Side-chain swaps in a nanobody designed against a bacterial ferredoxin

The starting design is a 123-residue nanobody (VHH) that meets its target, a bacterial ferredoxin, across a mostly helical surface.

Target sequence: MVSSSMTSQEIEACIKACLDCHQVCTEMVMHCLKQGGEHVEPSHIQAMLDCAEICQTSAHFMLRRSPLHGRTCEVCAEACERCASECGRFDDERMKACADACRTCARACRDAAPIALAA

Starting nanobody: QVQLQESGGGLVQAGGSLRLSCTASGRIDSESAFGWFRQAPGKDREFVAAIRGSTGSTDNAGSVKGRFTISRDNAKNTVYLQMNSLKPEDTAVYYCAARARDPGNPYRWSIYWGQGTQVTVSS

Predicted complex (target, then binder):
């Protein structure tokens, strides 16, 4: 078990959530390209690409216990919430699943960067 | 805008107990994390305890582990710090903090601070 009493379990959960969210968002870009129409609006595609990129980065920082992981988790949480909002505008089940994965990741990122770091 | 108001501070003898309350107003929801910090005269502000929004899991600083318990009542947007077995070293101004949505960017979460409440533990 990692010696940090504050965040070890939350960091492990966040790593898993970020890697899952990275995979889902990356795959969803291709899904959206196949759908066309509103699915390929630039802001929608950008949200998924941003989310996928920052999720992978955050997972790497946490895996190596970088002292910067809290800051990357904050950016990741914001990107994931934006992505969830974008995906939530659509009714199909794949988009809904993506939105849920992004919301889960955003929550995990906030838990992994605990309020204790505000001191 | 989010505002936090602490209460429950006061003077207590060593070995005694106090319960601090912090009530949040504004845009606060069940996913907001809360924390307690303290600052003794001449020292830096230090972390005391926190409760996470999504899991409800808690953390305590080593110096208060086993003696202080943080809890929350989401219906009242209130967080509590139960302080038992108080020591003179616990004397400080106690601050409540919350992580809540930034009013200017709904995807961003910021830290908001209360004004503090004095706790004095006499020997």
């Amino acid at each position: 078990m990692v010696s940090s009493s504050m965040t070890s379990q939350e960091i492990e959960a966040c790593i898993k959530a970020c890697l899952d969210c990275h995979q889902v968002c990356t795959e969803m870009v291709m899904h959206c390209l196949k759908q066309g129409g509103e699915h390929v609006e630039p802001s929608h595609i950008q949200a998924m690409l941003d989310c996928a990129e920052i999720c992978q980065t955050s997972a790497h920082f946490m895996l190596r216990r970088s002292p910067l992981h809290g800051r990357t988790c904050e950016v990741c949480a914001e990107a994931c919430e934006r992505c969830a909002s974008e995906c939530g505008r659509f009714d199909d089940e794949r988009m809904k699943a993506c939105a849920d994965a992004c919301r889960t990741c955003a929550r995990a990122c906030r838990d992994a960067a605990p309020i204790a770091l505000a001191a | 805008q989010v505002q936090l108001q602490e209460s429950g501070g006061g003077l207590v003898q060593a070995g005694g107990s106090l319960r601090l309350s912090c009530t949040a107003s504004g845009r606060i929801d069940s996913e907001s994390a809360f924390g307690w910090f303290r600052q003794a005269p001449g020292k830096d502000r230090e972390f005391v305890a926190a409760i996470r929004g999504s899991t409800g899991s808690t953390d305590n600083a080593g110096s208060v582990k086993g003696r202080f318990t943080i809890s929350r009542d989401n219906a009242k947007n209130t967080v509590y710090l139960q302080m038992n077995s108080l020591k003179p070293e616990d004397t400080a101004v106690y601050y409540c903090a919350a992580r809540a949505r930034d009013p200017g960017n709904p995807y961003r979460w910021s830290i908001y601070w209360g004004q503090g409440t004095q706790v004095t533990v006499s020997s």

Structures and outcomes alike are computed, not measured: each change in binding reflects how a prediction model scores the mutant's interface. Residues are numbered sequentially along each chain, not by an antibody scheme.

In CDR1, E31 forms salt bridges with target R107 and R110. In CDR2, R52 and S57 engage target E10, while R52 and S54 hydrogen-bond to target D111. CDR3 spans target E78 to S85 using R101, N105, Y107, R108 and W109, and its R99 bonds to the backbone of target R110 and A113. Framework F37 and F47, together with CDR3 I111, cover the target's nonpolar tail, I115 to A119. Each mutant is built on and compared with the working design, the best one so far.

1. S54Y, in CDR2, is predicted to strengthen binding. The serine lies against target R107 and hydrogen-bonds to D111. The tyrosine rests on both and bonds to D111 through its backbone. Binder G53 and T55 also gain hydrogen bonds to D111, although R52 loses its salt bridge with target E10. An aromatic ring suits the flat face and long stem of an arginine, and it may settle the loop around the aspartate. This mutant becomes the working design.

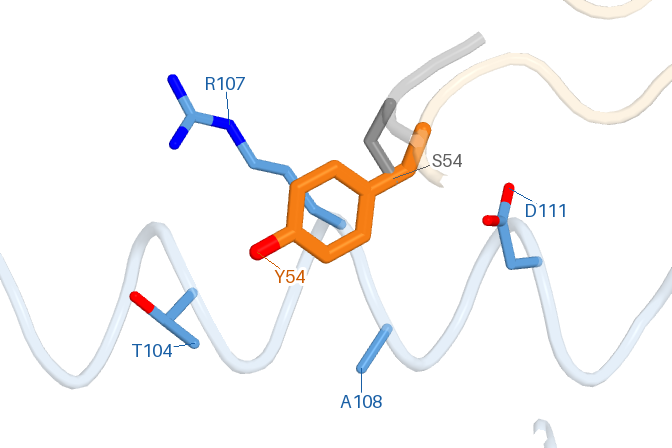
S54Y beside target R107 and D111, with the old side chain in gray, the new one in orange and target residues in blue. In every panel, a dashed line is a polar contact in that particular model; a bond that most other predictions lack is treated as absent in the text.

2. F34R in CDR1 with Y54T in CDR2 gives a predicted loss. Position 34 only grazes target I115 with either side chain. T54 keeps the backbone bond to target D111 but lacks the ring's contact with R107 and D111, and binder E31 no longer nestles against R107. Losing the ring is a plausible cause, though the new arginine could also disturb the nanobody itself. Neither swap is kept.

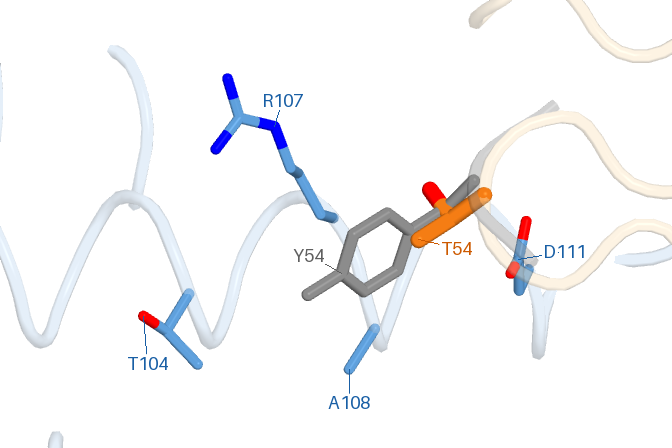
Y54T near target R107, A108 and D111.

3. With Y54S and T55G in CDR2 and A100V in CDR3, computed binding goes down sharply. The model cannot place this mutant reliably, so its contacts are unknown. The swaps remove the ring over target R107 and the threonine hydroxyl from a residue that bonds to target E10 and D111; A100 has no lasting contact to lose. A looser CDR2 could be responsible, but the effects cannot be separated. The mutant is discarded.

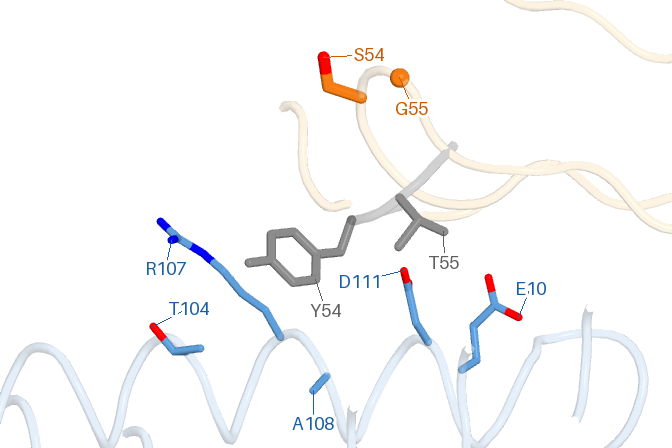
Y54S and T55G laid onto the working design's pose, near target E10, R107 and D111.

4. The combination of E31D, Y54S and W109R, one swap in each CDR, is inferior by the score. The shorter D31 pairs with target R110 instead of R107. S54 retains only the backbone bond to target D111, and binder G53 and T55 each give up a bond to that residue. In place of the tryptophan's hydrogen bond, R109 forms a salt bridge with target E81, but it also brings positive charge close to R110. Any of these changes may contribute, and the working design stands.

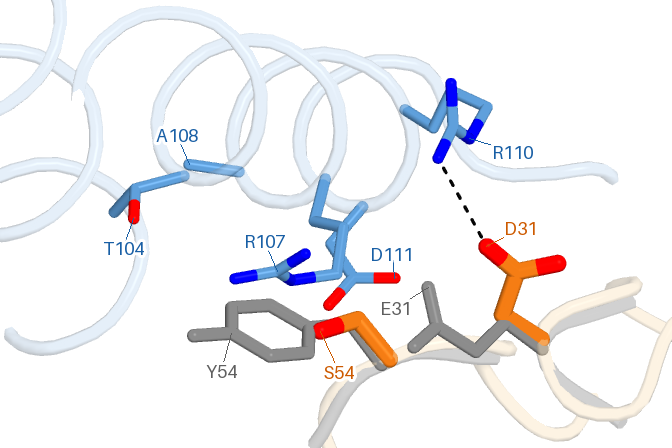
Y54S and E31D beside target R107, R110 and D111.

5. G35K in CDR1, D59E in CDR2 and R99L in CDR3 produce a large predicted loss. Where glycine only brushes target I115, K35 bonds to the backbone of I115 and L117. E59 trades a glancing contact with target P114 for a hydrogen bond to S5. L99 lies against target I115 and A116, without the arginine's salt bridge to E74 or its bonds to the target backbone. The nanobody shifts, F37 and F47 lose contacts with the tail, and binder R101 ends up near the like-charged target R110. A lysine may be a poor match for so nonpolar a patch, though it is not tested alone. All three swaps are dropped.

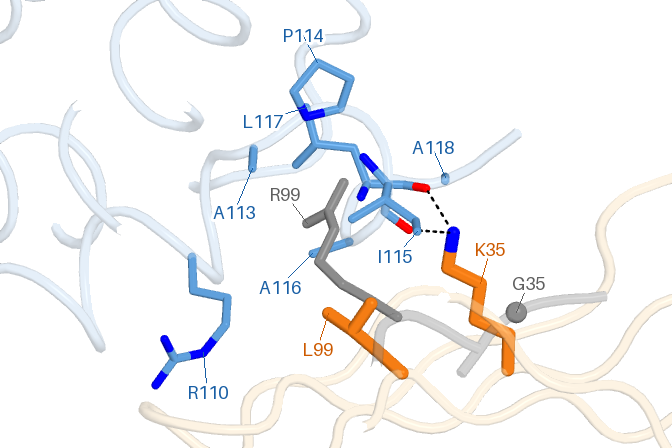
R99L and G35K along target R110 and A113 to A118.

6. R99P alone is predicted to weaken binding severely. No dependable binding position emerges. Proline cannot reproduce the arginine's links to target E74, R110 and A113, and its ring restricts the backbone near the base of CDR3. Either lost contacts or a distorted loop could account for the result. R99 stays in the working design.

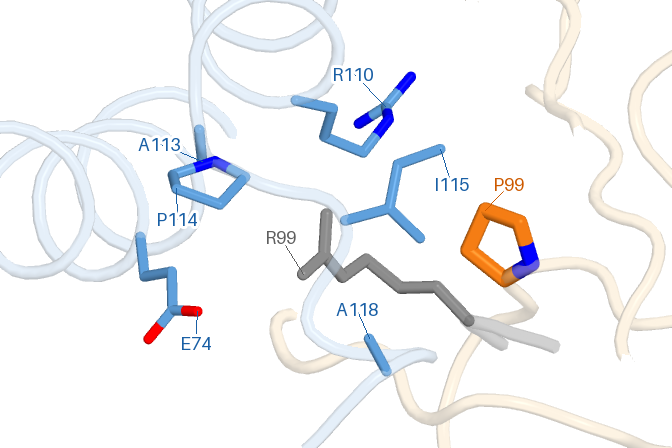
R99P near target E74, R110 and A113.

7. Predicted binding is greatly reduced by Y54S, R99A and A100V together. The docking is again too uncertain to yield contacts. Small side chains replace both the ring on target R107 and the arginine reaching E74, R110 and A113, probably leaving too little to hold either region. The part played by V100 is unknown, and nothing is carried forward.

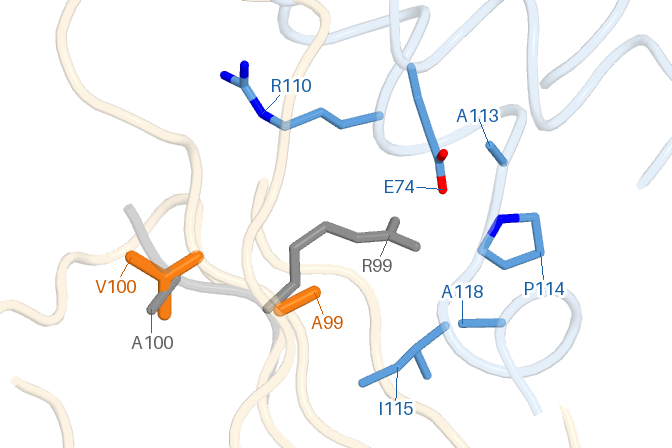
R99A and A100V laid onto the working design's pose, near target E74, R110 and A113.

8. R52K, in CDR2, leaves predicted binding essentially unchanged. The arginine lies against target E10 and D111 and bonds to the D111 backbone. The lysine still touches D111, forms a salt bridge with E10 and bonds to the backbone of S5. Elsewhere, F37 picks up target V2, while F37 and F47 lose A119 and A116, respectively. Either long, positive side chain appears to suit this acidic spot. R52 is retained.

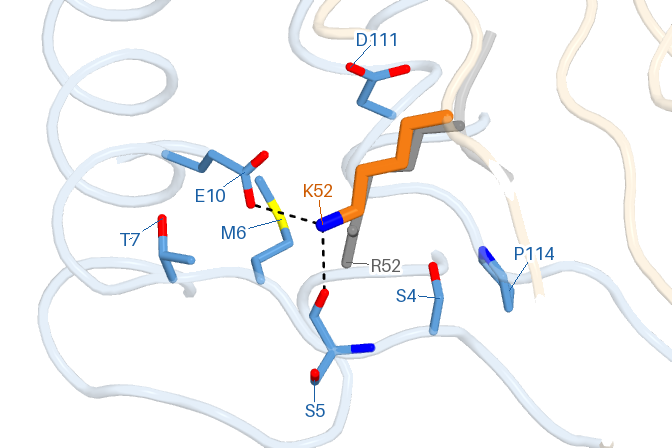
R52K among target S5, E10 and D111.

9. R52H with R99L is far inferior by the score. The model settles on no trustworthy arrangement. Histidine is shorter than arginine and mostly uncharged, so it probably serves target E10 and D111 less well, while leucine cannot make the polar bonds of R99. Neither swap can be blamed alone, and both are set aside.

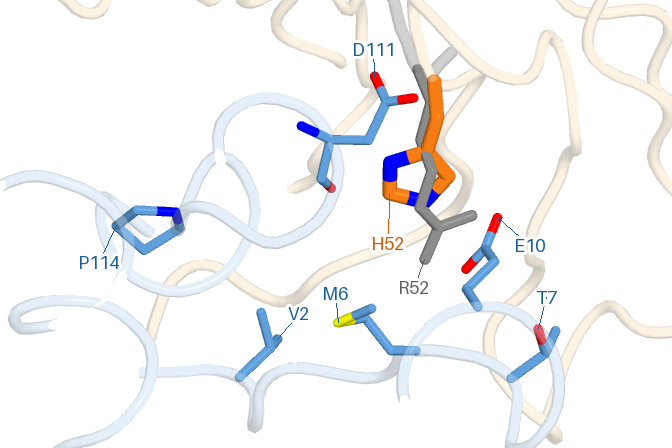
R52H near target M6, E10 and D111.

10. Pairing R52K with Y54F makes no appreciable difference to computed binding. K52 behaves as in mutant 8. F54 keeps the contact with target R107 and the backbone bond to D111, and rests on A108 instead of D111. Since the outcome matches that of R52K alone, the ring at 54 appears to matter more than its hydroxyl. The working design remains mutant 1.

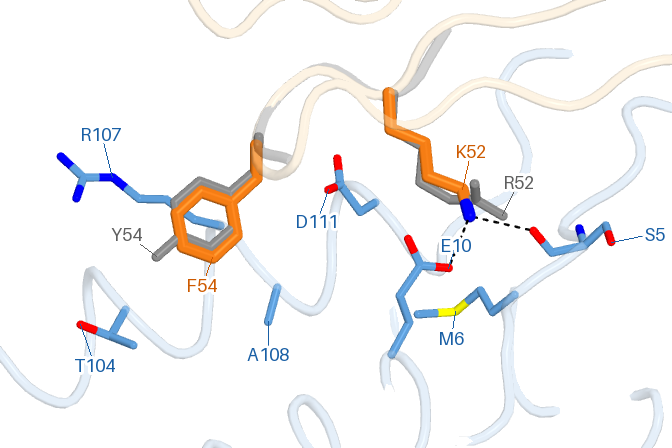
R52K and Y54F beside target E10, R107, A108 and D111.

11. G35M in CDR1, S57R in CDR2 and R99L in CDR3 give a predicted gain. M35 fills space that glycine leaves open, contacting target P114, I115 and A118. R57 replaces the serine's hydrogen bond to target E10 with a salt bridge and also bonds to Q9. L99 gives up the arginine's polar links and sits against target R110 and P114. The methionine and leucine plausibly form a shared nonpolar surface around P114. R99L also appears in mutants 5 and 9, so arginine is not required here, and the effect of leucine seems to depend on the accompanying swaps. All three enter the working design.

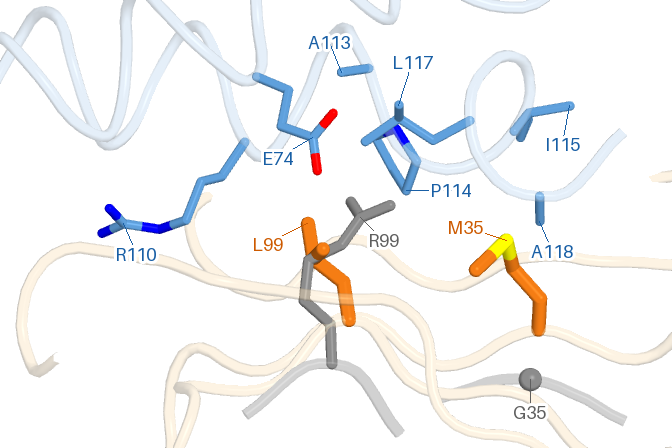
R99L and G35M around target R110, P114, I115 and A118.

12. Predicted binding holds about level with N105Y, P106H and W109H, all in CDR3. Y105 loses the asparagine's hydrogen bond to target E78, and H106 loses the proline's faint touch on E81; neither makes a persistent contact. H109 stays against target R110, as the tryptophan does, and adds a hydrogen bond to it and a backbone bond to E74. Binder E31 loses its salt bridges to target R107 and R110. Gains and losses may cancel, and the swaps are not adopted.

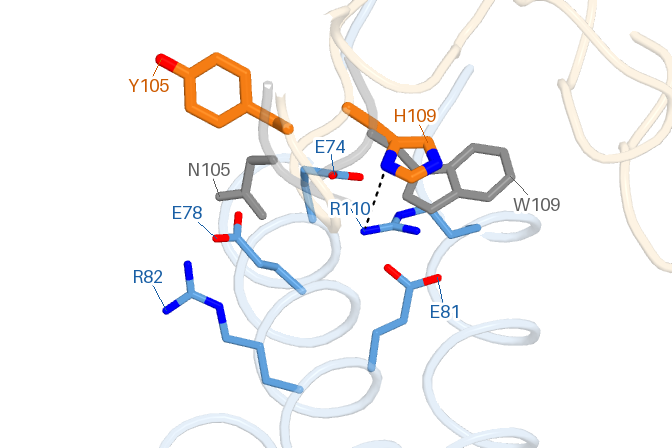
W109H and N105Y near target E74, E78, E81 and R110.

13. For E31Y, in CDR1, computed binding falls steeply. No credible complex is found. The glutamate pairs with target R107 and R110, whereas tyrosine is neutral and bulkier. Mutant 12 loses those salt bridges at no evident net cost, so poor fit of the ring may matter alongside the missing charge. E31 is kept.

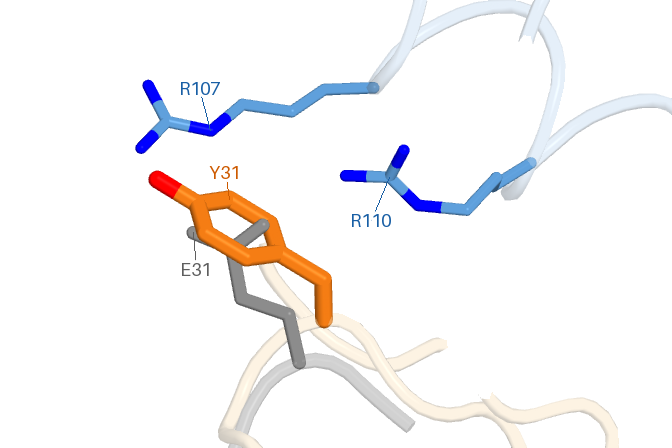
E31Y laid onto the working design's pose, beside target R107 and R110.

14. T55N in CDR2 with I111W in CDR3 is superior by the score. N55 keeps the backbone bond to target D111 and lies against it, while its side-chain hydrogen bonding moves from D111 to E10. The isoleucine touches target L117 and A118; the broader W111 covers A113, P114 and L117. Binder M35 and F37 also gain L117, as M35 and F47 release I115. Fuller burial of the tail and an amide suited to the acidic patch may both help. The pair joins the working design.

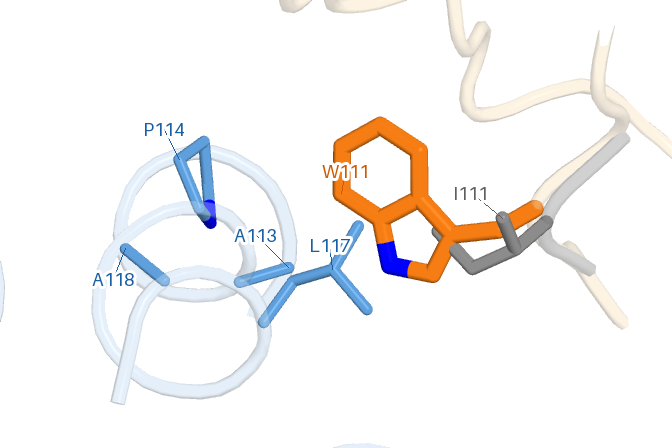
I111W against target A113, P114, L117 and A118.

15. E31D and M35V in CDR1, with G53Q in CDR2, are predicted to weaken binding greatly. D31 preserves the salt bridges to target R107 and R110. The shorter V35 touches target P114 but no longer reaches L117 or A118. Q53 finds no stable partner where glycine skims target D111; next to it, Y54 loses its backbone bond to D111, though it gains other contact there, and N55 loses its bond to E10. Thinner coverage of the tail and a disturbed CDR2 are both possible causes. The mutant is not retained.

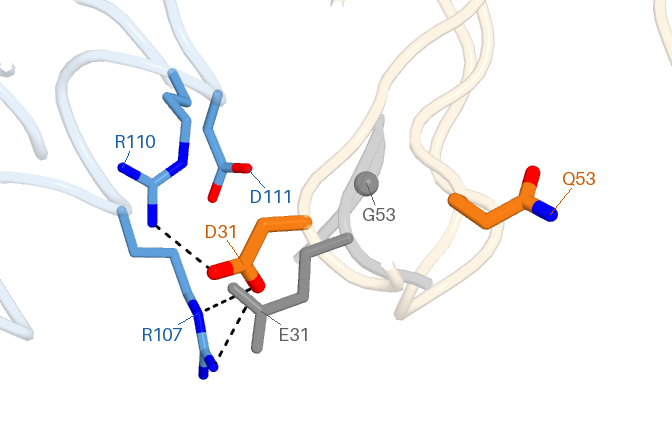
E31D and G53Q near target R107, R110 and D111.

The best design overall is mutant 14, which carries G35M, S54Y, T55N, S57R, R99L and I111W. Its predicted binding is much improved over the start, and its interface is modelled with confidence.

Final nanobody: QVQLQESGGGLVQAGGSLRLSCTASGRIDSESAFMWFRQAPGKDREFVAAIRGYNGRTDNAGSVKGRFTISRDNAKNTVYLQMNSLKPEDTAVYYCAALARDPGNPYRWSWYWGQGTQVTVSS

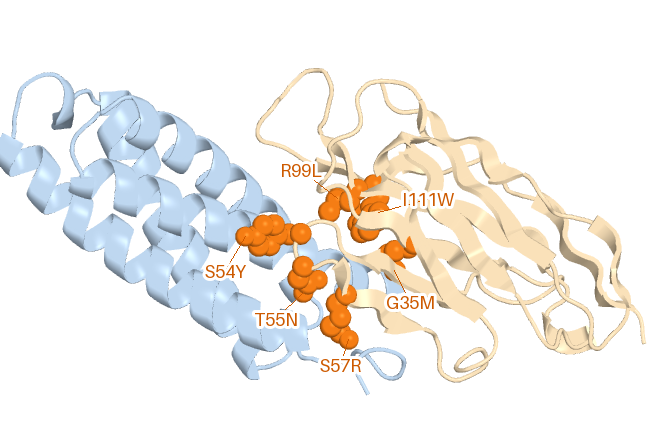
The final complex, with the target in pale blue, the binder in pale orange and side chains that differ from the start as orange spheres.

Against this target, the predictions favor matched charges alongside a well-covered nonpolar tail. Target R107 and R110 are best met by glutamate at binder position 31 and an aromatic ring, tyrosine or phenylalanine, at 54. The acidic E10 and D111 suit arginine or lysine at 52, a hydrogen-bonding side chain at 55 and arginine at 57, with the CDR2 backbone free to bond to D111. The tail from A113 to A118 suits sizeable nonpolar residues: methionine at 35 and tryptophan at 111, supported by F37, F47 and a nearby L99. The values at 35, 55, 57, 99 and 111 are supported only in combination. Binder R101 and Y107 hold target E81 to S85 but are never varied, while 105, 106 and 109 tolerate a joint change.

The clearest swaps to avoid are tyrosine at 31 and proline at 99, each a large predicted loss on its own. On weaker evidence from combined swaps, the predictions also disfavor small residues at 54, lysine or valine at 35, histidine at 52, glutamine at 53, glycine at 55, and added positive charge beside target R110.